# Shaping a nanobody against flavin reductase

The target was flavin reductase from Pseudomonadota: MTAKQRFGANKCTTLQACGDRKMSELQSASHSNSGVDKTLFLHAMSILPGPVSLVTTGEGENRMGLTVSALCSLSAEPPSLIVCVNKNASAHDDLLSRGTFGVNVLKPDQADFATLFTQRGVDRFASSEWIQRVTGAPLLGSALIAFDCRLERSIDGFSHTILIGSIADIVVTPEAPSECLVWHQRRYRTCAEIA

The starting nanobody, numbered sequentially along its chain, was: QLQLQESGPGLVKPSETLSLTCTVSGGSVSDGDYYWSWIRQPPGKGLEWIGHIDAERKTLYNPSLENRVTISVDTSKNQFSLKLSSVTAADTAVYYCARQYIPILFNTVTGYRGQGTLVTVSS

Predicted complex (target, then binder):
């Protein structure tokens, strides 16, 4: 049984060889009917590439945001997307209560932005690149794509909340080739044409 | 079993360079699963991330500090270090070194930090 998911101060339970668990966990997991081994799941998800985006909300000095890689399109009728937001993120409750948010798909040269939105005590909005369009949500003007979204639904997703957003406006940065920042195998990567 | 120990002068004069070293035991600064980070807490304020270095020696710094900060690693001593130049009274804080796990699924980065060391900037 895997009880711990986060690494906190003075905690070594997940990354250390906690003497209680590891190889015997593989043997016991198939019998418990609890689902897949958590270590195998995390390994598999590290291989699945995700587009790196900033989810942003608020206004003025009350702007907040986080980095995600759980983004996908939903529908064209209406134009809509899905993004998954960790319930522990500082921006989570503001996203739900404000009901407007930006989804800012990053370029390969914006990996530093992605890392900064994971760190505490950083003024994430210090640059003058932030703009507003239809909803008033902060949009990164230099992003590869900035989606200006209204929250249509929030769905409980265990550790995360699933946000369904309708897209009120889109800003696309004109670049050729259009490359996005990808999270893959715990590294920032980009897409390249198959040679 | 992982231990992180900060060391360096507790008093630094204004305009000088604050210099701290973190000694790592029970782990390796060459471990590619981690960022090796410096964090500080000024009196009465929240934690402020200063920056980090990874196993490939790539650094990233808080933009508010980046022109004054250097983070480096010494693999032979299993240490990483902070230099903060041109200090003022505003740089008085408890300084922590930390090992931060590079997440598999994007989340707020979490980790294990040392006990911290107070550095006072005063003439």
């Amino acid at each position: 049984m895997t009880a711990k998911q986060r690494f906190g101060a003075n905690k070594c339970t997940t990354l250390q060889a906690c003497g209680d668990r590891k190889m015997s966990e593989l043997q016991s997991a198939s019998h418990s009917n609890s689902g897949v081994d958590k270590t195998l799941f995390l390994h598999a998800m590290s291989i699945l590439p995700g587009p790196v985006s900033l989810v942003t909300t608020g206004e003025g000095e009350n702007r907040m945001g986080l980095t995600v890689s759980a983004l996908c399109s939903l529908s064209a009728e209406p134009p809509s997307l899905i993004v998954c937001v960790n319930k522990n993120a500082s921006a989570h409750d503001d996203l739900l209560s404000r009901g407007t948010f930006g989804v800012n798909v990053l370029k390969p040269d914006q990996a530093d932005f992605a890392t900064l939105f994971t760190q505490r005590g950083v003024d994430r909005f210090a640059s003058s690149e932030w703009i507003q369009r239809v909803t008033g949500a902060p949009l990164l003007g230099s992003a590869l794509i900035a989606f200006d979204c209204r929250l249509e639904r929030s769905i409980d997703g265990f550790s995360h909340t699933i946000l369904i957003g309708s897209i009120a406006d889109i800003v696309v940065t004109p670049e050729a080739p259009s490359e996005c920042l990808v999270w893959h195998q715990r590294r920032y990567r980009t897409c390249a044409e198959i040679a | 079993q992982l231990q992180l120990q900060e060391s360096g002068p507790g008093l630094v004069k204004p305009s000088e360079t604050l210099s701290l070293t973190c000694t790592v035991s029970g782990g390796s600064v060459s471990d590619g699963d981690y960022y090796w980070s410096w964090i500080r807490q000024p009196p009465g304020k929240g934690l402020e991330w200063i920056g980090h270095i990874d196993a490939e020696r790539k650094t990233l710094y808080n933009p508010s500090l980046e022109n004054r900060v250097t983070i480096s690693v010494d693999t032979s001593k299993n240490q990483f270090s902070l230099k903060l130049s041109s200090v003022t009274a505003a740089d008085t804080a408890v300084y922590y070194c930390a090992r931060q796990y590079i997440p598999i699924l994007f989340n707020t980065v979490t980790g294990y930090r040392g006990q911290g060391t107070l550095v006072t900037v005063s003439s």

All structures and outcomes here were computed, and none was measured in an experiment.

## CDR1 at the target's R187

The first mutant carried G32R, replacing a CDR1 glycine that had no stable contact with the target. The mutation was predicted to make the nanobody a tighter binder than the start, and this mutant became the incumbent, the design to beat. The pose shifted, and R32 formed a backbone hydrogen bond with target R187. That bond may have outweighed the cost of bringing two positive charges together.

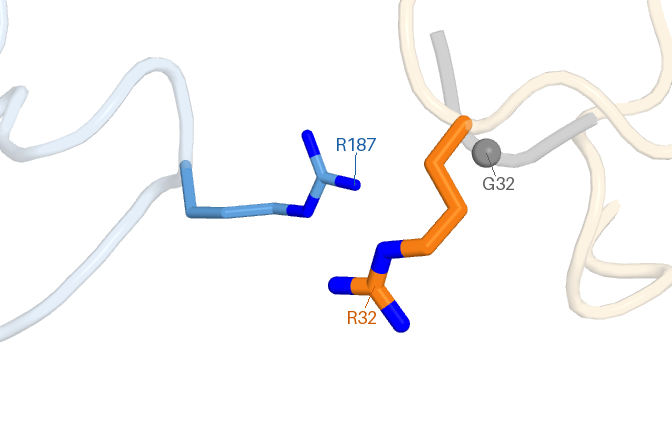
G32R beside target R187, with the old side chain in gray, the new one in orange and the target in blue. Throughout, dashed lines are the polar contacts of just the one model drawn; a bond that most other predictions lack is treated as absent in the text.

## Along the CDR3 loop

N107G removed a side chain that rested against target N86, at a position that also shared a backbone hydrogen bond with it. The result was a steep decline in predicted binding. G107 bonded to target S69 instead, and the repositioned binder lost backbone hydrogen bonds from R32, D33 and I102. Glycine's flexibility may have unsettled the whole loop.

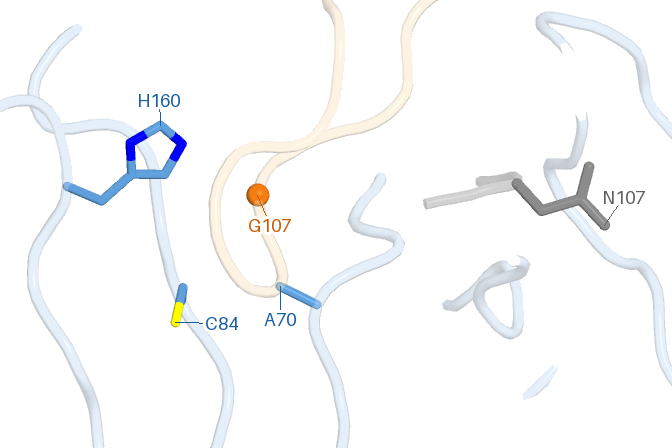
N107G near target A70, C84 and H160, with the old binder laid onto the new pose.

Y101N replaced a tyrosine that lay against target R186 and hydrogen-bonded to it. In the model, the binder came out about as sticky as before, so the incumbent stayed. The pose moved and N101 found no lasting partner, which suggests that the tyrosine's contacts were dispensable.

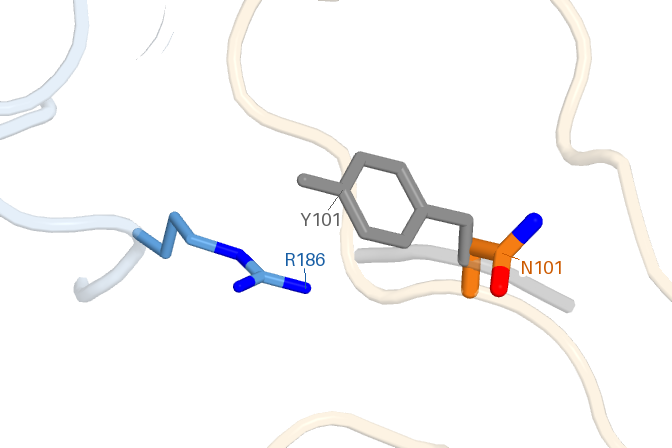
Y101N beside target R186.

F106L changed a phenylalanine nestled among target V52, T67, V68, S69, T118, W183 and Y188. Versus the incumbent, it was predicted to bind worse. Leucine gained backbone hydrogen bonding with target S69, and binder N107 bonded to target H160, but position 106 no longer reached V68, T118 or Y188. The smaller side chain probably filled the space less well.

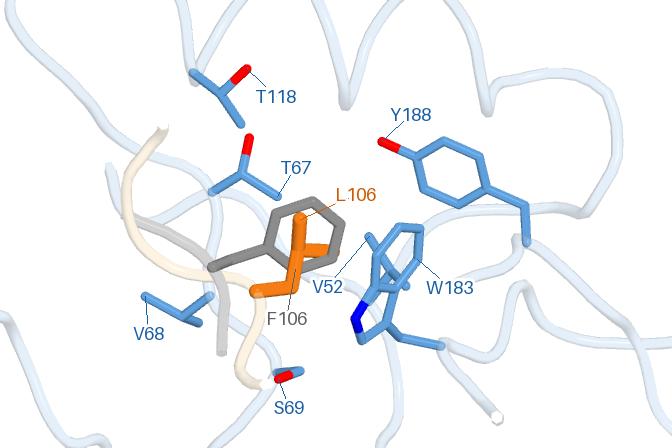
F106L among target V52, T67, V68, S69, T118, W183 and Y188.

L105I+G111E altered two residues that had no consistent hold on the target. The pair strengthened predicted binding and was carried forward. I105 packed against target M45, while E111 lay against target T13, bonded to it backbone to backbone, and formed a salt bridge with target R120. In the shifted pose, binder I102 reached target T118 and binder I104 reached target T67 and W183, though binder D33 let go of target R186. Both packing and charge pairing may have helped, and this mutant could not separate them.

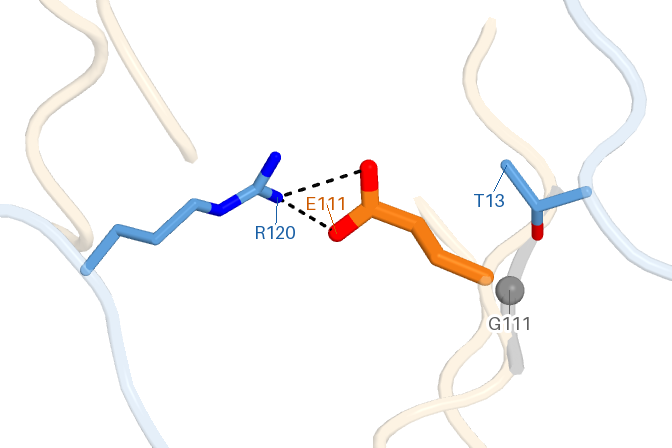
G111E with target T13 and R120, the old binder overlaid on the new pose.

I102E put a charge in place of the isoleucine now touching target T118. It made the nanobody a far looser binder in the prediction. E102 settled against target W183, and as the pose moved, binder E111 lost its salt bridge and binder N107 lost a hydrogen bond to the backbone of target C84. A carboxylate is costly to pull out of water, and these partly hydrophobic surroundings probably offered little in return.

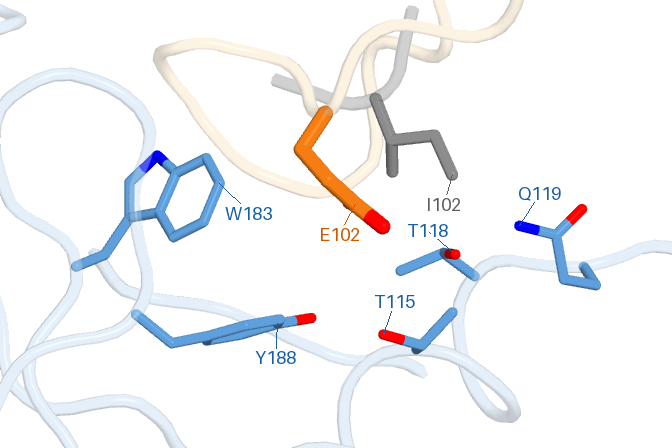
I102E among target T115, T118, Q119, W183 and Y188.

Q100E swapped an amide that hydrogen-bonded to target Q119 for an acid of nearly the same shape. What followed was a large drop in predicted binding. The mutant could not be placed reliably on the target, so its contacts offer no explanation. Glutamate adds a charge and lacks glutamine's side-chain hydrogen bond donor, and either could have mattered.

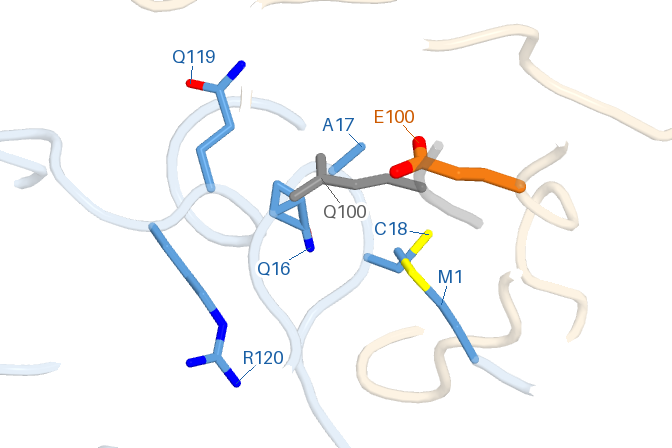
Q100E with target residues including Q16, Q119 and R120.

I105M+F106W changed two neighbors. In the incumbent, I105 touched target M45, while F106 now sat against target F41, L42 and H160, with backbone hydrogen bonds to N86 and H160. The pair rendered the modelled binder less sticky. M105 only grazed the target, and W106 lay among target T67, V68, T118, W183 and Y188, with a backbone bond to S69. Binder I102 and I104 lost their recently gained packing, perhaps displaced by the bulky tryptophan, though either mutation could have been responsible.

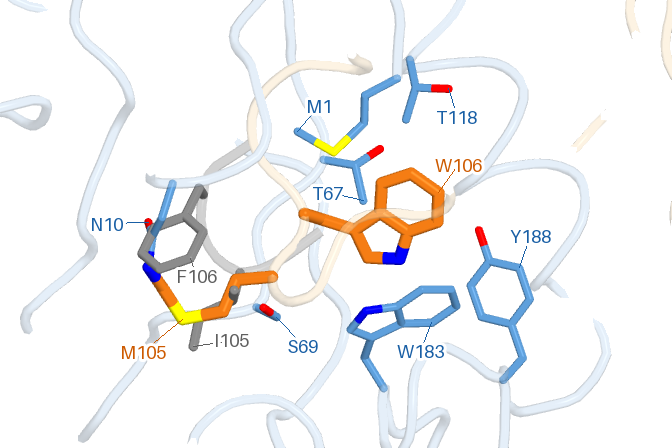
I105M+F106W near target T67, S69, T118, W183 and Y188, with the old binder laid onto the new pose.

## The CDR1 and CDR2 contacts

R32L+L60D removed the binder's positive charge near target R187, along with a CDR2 leucine that leaned on D112, T115 and L116 in a target helix. Versus the incumbent, the mutant was predicted to bind far worse. It adopted a different pose, with L32 just brushing R187 and D60 retaining only T115. Aspartate seems a poor match for greasy L116 and acidic D112, but neither mutation was tested alone.

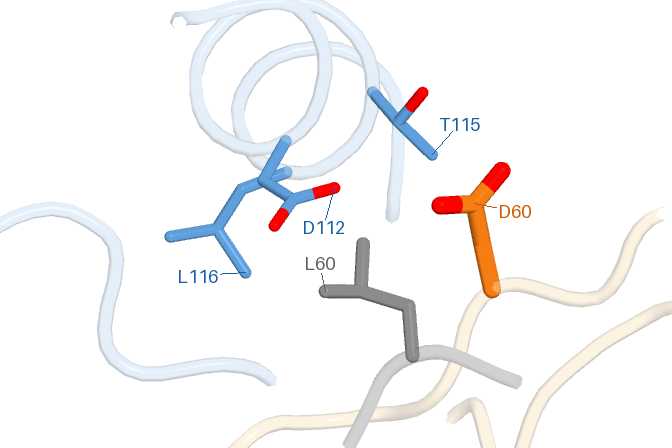
L60D beside target D112, T115 and L116.

## CDR3 positions 106 and 111

F106L was tried again, this time with the ring starting against target F41, L42 and H160. It weakened predicted binding. The pose shifted, leaving L106 against target V52 and W183 and without the backbone bonds to target N86 and H160. Leucine had now fallen short in two backgrounds, suggesting that hydrophobicity alone could not replace the ring's shape.

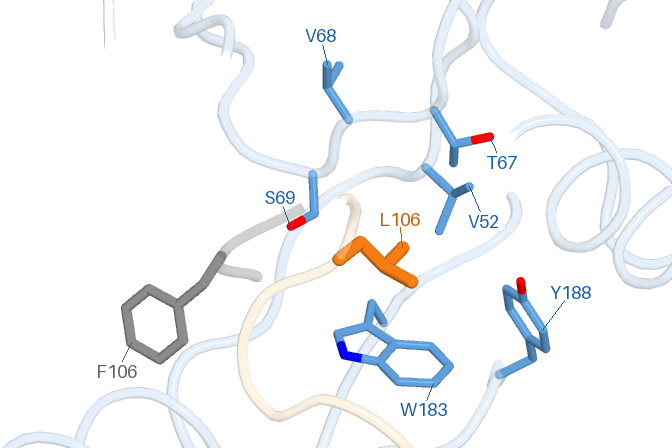
F106L near target V52, T67, V68, S69, W183 and Y188, the old binder overlaid on the new pose.

E111D shortened the acid that engaged target T13 and paired with target R120. The mutant was computed to be a looser binder. D111 held no steady contact, and binder I102 and I104 lost packing as the pose moved, although binder D33 regained its salt bridge to target R186. With the charge unchanged, shorter reach was the likely problem.

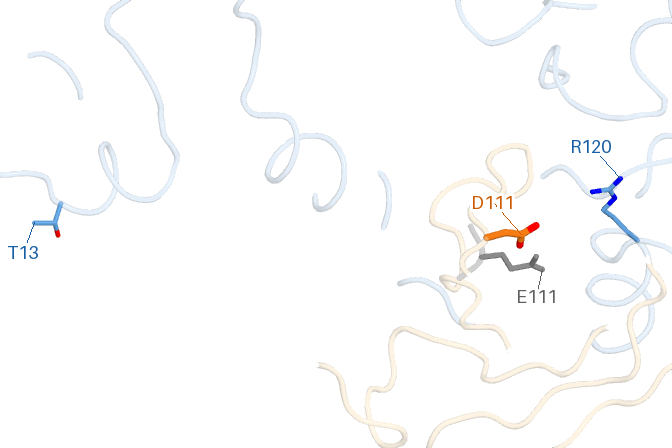
E111D with target T13 and R120.

E111R reversed the charge facing those same target residues, T13 and R120. This brought a decline in predicted binding. R111 hydrogen-bonded to target Q119 instead, while binder Q100 lost its own bond to that residue. Length alone was apparently not enough, as arginine cannot form a salt bridge with R120.

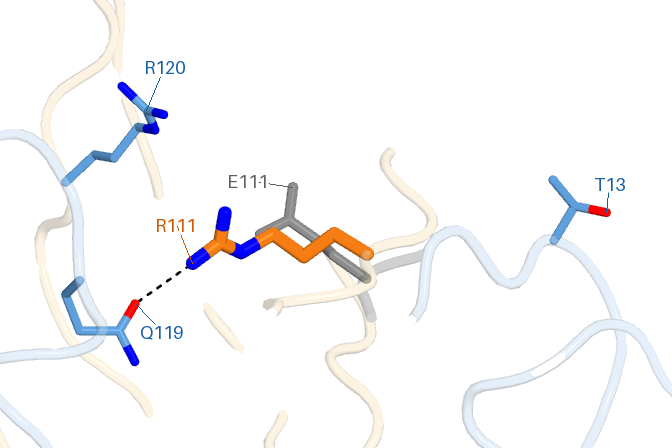
E111R with target T13, Q119 and R120.

## Across the three binding loops

Y61R replaced a CDR2 tyrosine that only skimmed target L116. It left the modelled binder about as sticky as the incumbent and was not kept. R61 skimmed L116 too, and binder W49 lost a hydrogen bond to target Q119 at no evident cost. Position 61 was probably too peripheral to matter much.

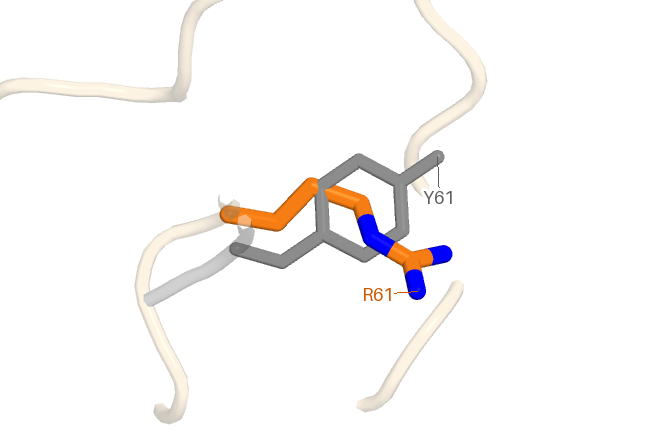
Y61R, with no target residue near enough to be drawn.

F106M+E111N exchanged the ring beside target F41, L42 and H160 for a flexible chain, and the acid paired with target R120 for a short amide. Versus the incumbent, it was expected to bind worse. M106 moved to target T67, V68, S69, W183 and Y188, while N111 found no stable partner. Both mutations may have contributed, given the earlier single substitutions at these positions.

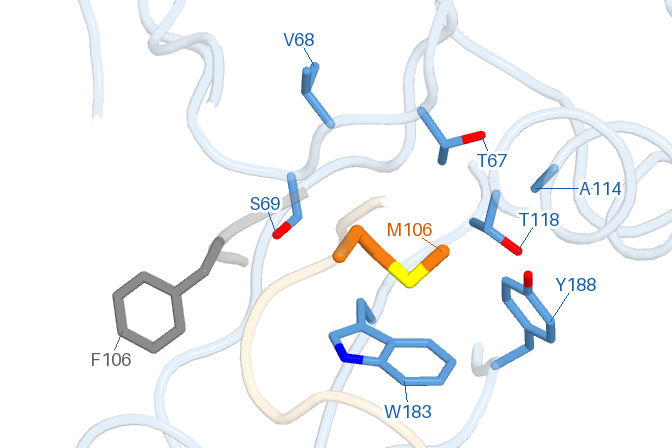
F106M near target T67, V68, S69, W183 and Y188, with the old binder laid onto the new pose.

P103D replaced a CDR3 proline in glancing contact with target W183. It strengthened predicted binding, and the mutant became the incumbent. D103 itself still hardly touched W183. In the adjusted pose, however, binder D33 recovered its salt bridge to target R186, and both D33 and I102 made backbone hydrogen bonds to that arginine. Binder I102 left target T118, and binder N107 lost its bond to target C84. The benefit was probably indirect, perhaps from releasing proline's constraint on the loop.

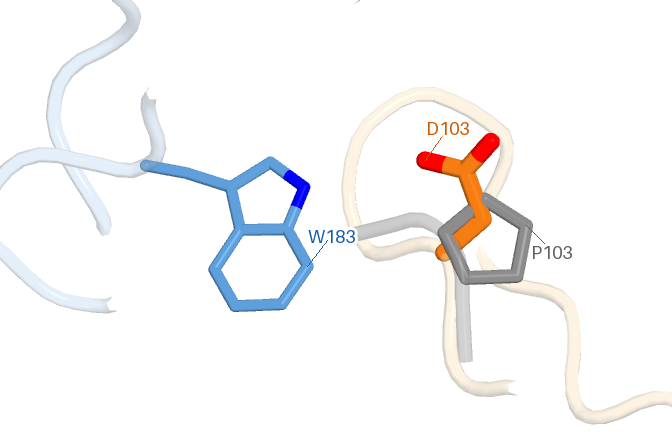
P103D beside target W183.

E56Q neutralized a CDR2 glutamate at the fringe of target R187. The nanobody was predicted to be neither appreciably tighter nor looser, so the incumbent stood. Q56 had no persistent contact in the shifted pose, suggesting that the original charge had contributed little.

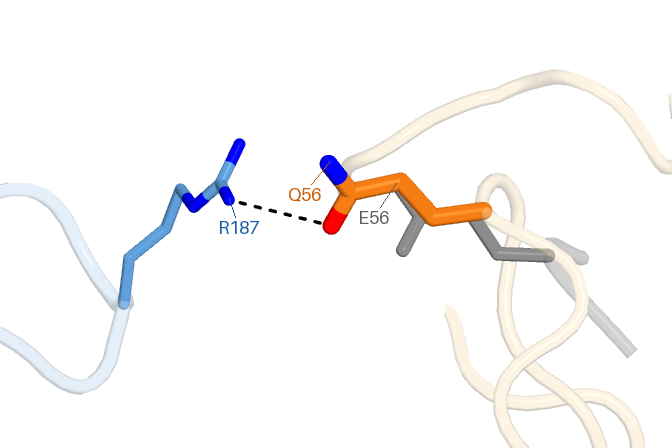
E56Q near target R187.

D33K+N107T reversed the charge paired with target R186 and changed an asparagine that packed against target L66 and N86 and bonded to the backbones of T67 and N86. The result was a decline in predicted binding. K33 lost hold of the target, T107 only grazed N86, and binder R32, I102 and F106 also shed contacts. Repulsion from R186 and the missing amide are both plausible causes.

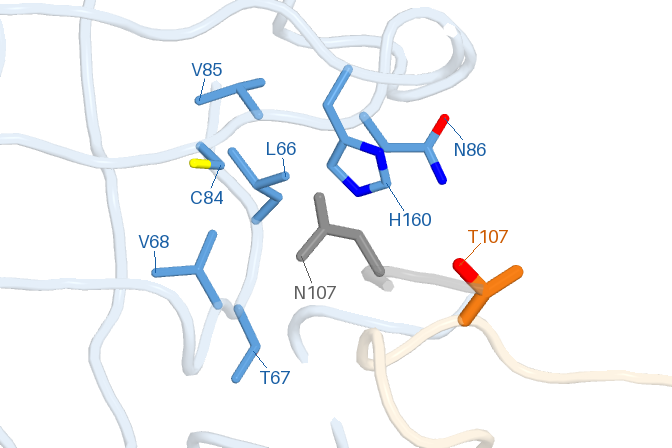
N107T among target L66, T67, V68, C84, V85, N86 and H160.

## The whole interface

The best design carried G32R+P103D+L105I+G111E. It had a confidently modelled interface and was predicted to bind far better than the start.

Its sequence was: QLQLQESGPGLVKPSETLSLTCTVSGGSVSDRDYYWSWIRQPPGKGLEWIGHIDAERKTLYNPSLENRVTISVDTSKNQFSLKLSSVTAADTAVYYCARQYIDIIFNTVTEYRGQGTLVTVSS

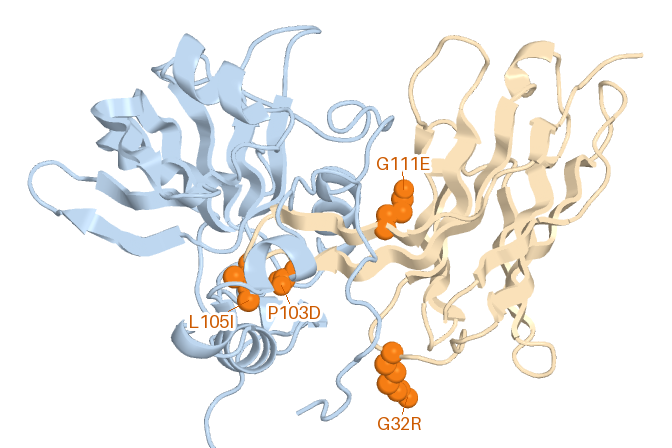
The final complex, with the target in pale blue, the binder in pale orange and side chains that differ from the start as orange spheres.

For this target, the predictions favored a CDR3 with a hydrophobic center. Binder I104 lay against target T67, V68, W183 and Y188, I105 against M45 and W183, and F106 against F41, L42, M45 and H160. Phenylalanine beat leucine at 106, and double mutants carrying tryptophan or methionine there also lost.

Around that center, they favored well-placed polar residues on the binder: Q100 for target Q119, N107 for the backbones of target T67 and N86, and R32 and D33 beside target R187 and R186. Aspartate beat proline at 103. Glutamate beat aspartate and arginine at 111, although in the final pose it made a backbone bond to target T14, so the R120 salt bridge may not be the whole explanation. Outside CDR3, binder W49, L60 and P63 offered hydrophobic cover to target L116.

Binder positions 56, 61 and 101 tolerated the mutations tried. The predictions argued most strongly against glutamate at 100 or 102, glycine at 107, and the combination of leucine at 32 with aspartate at 60.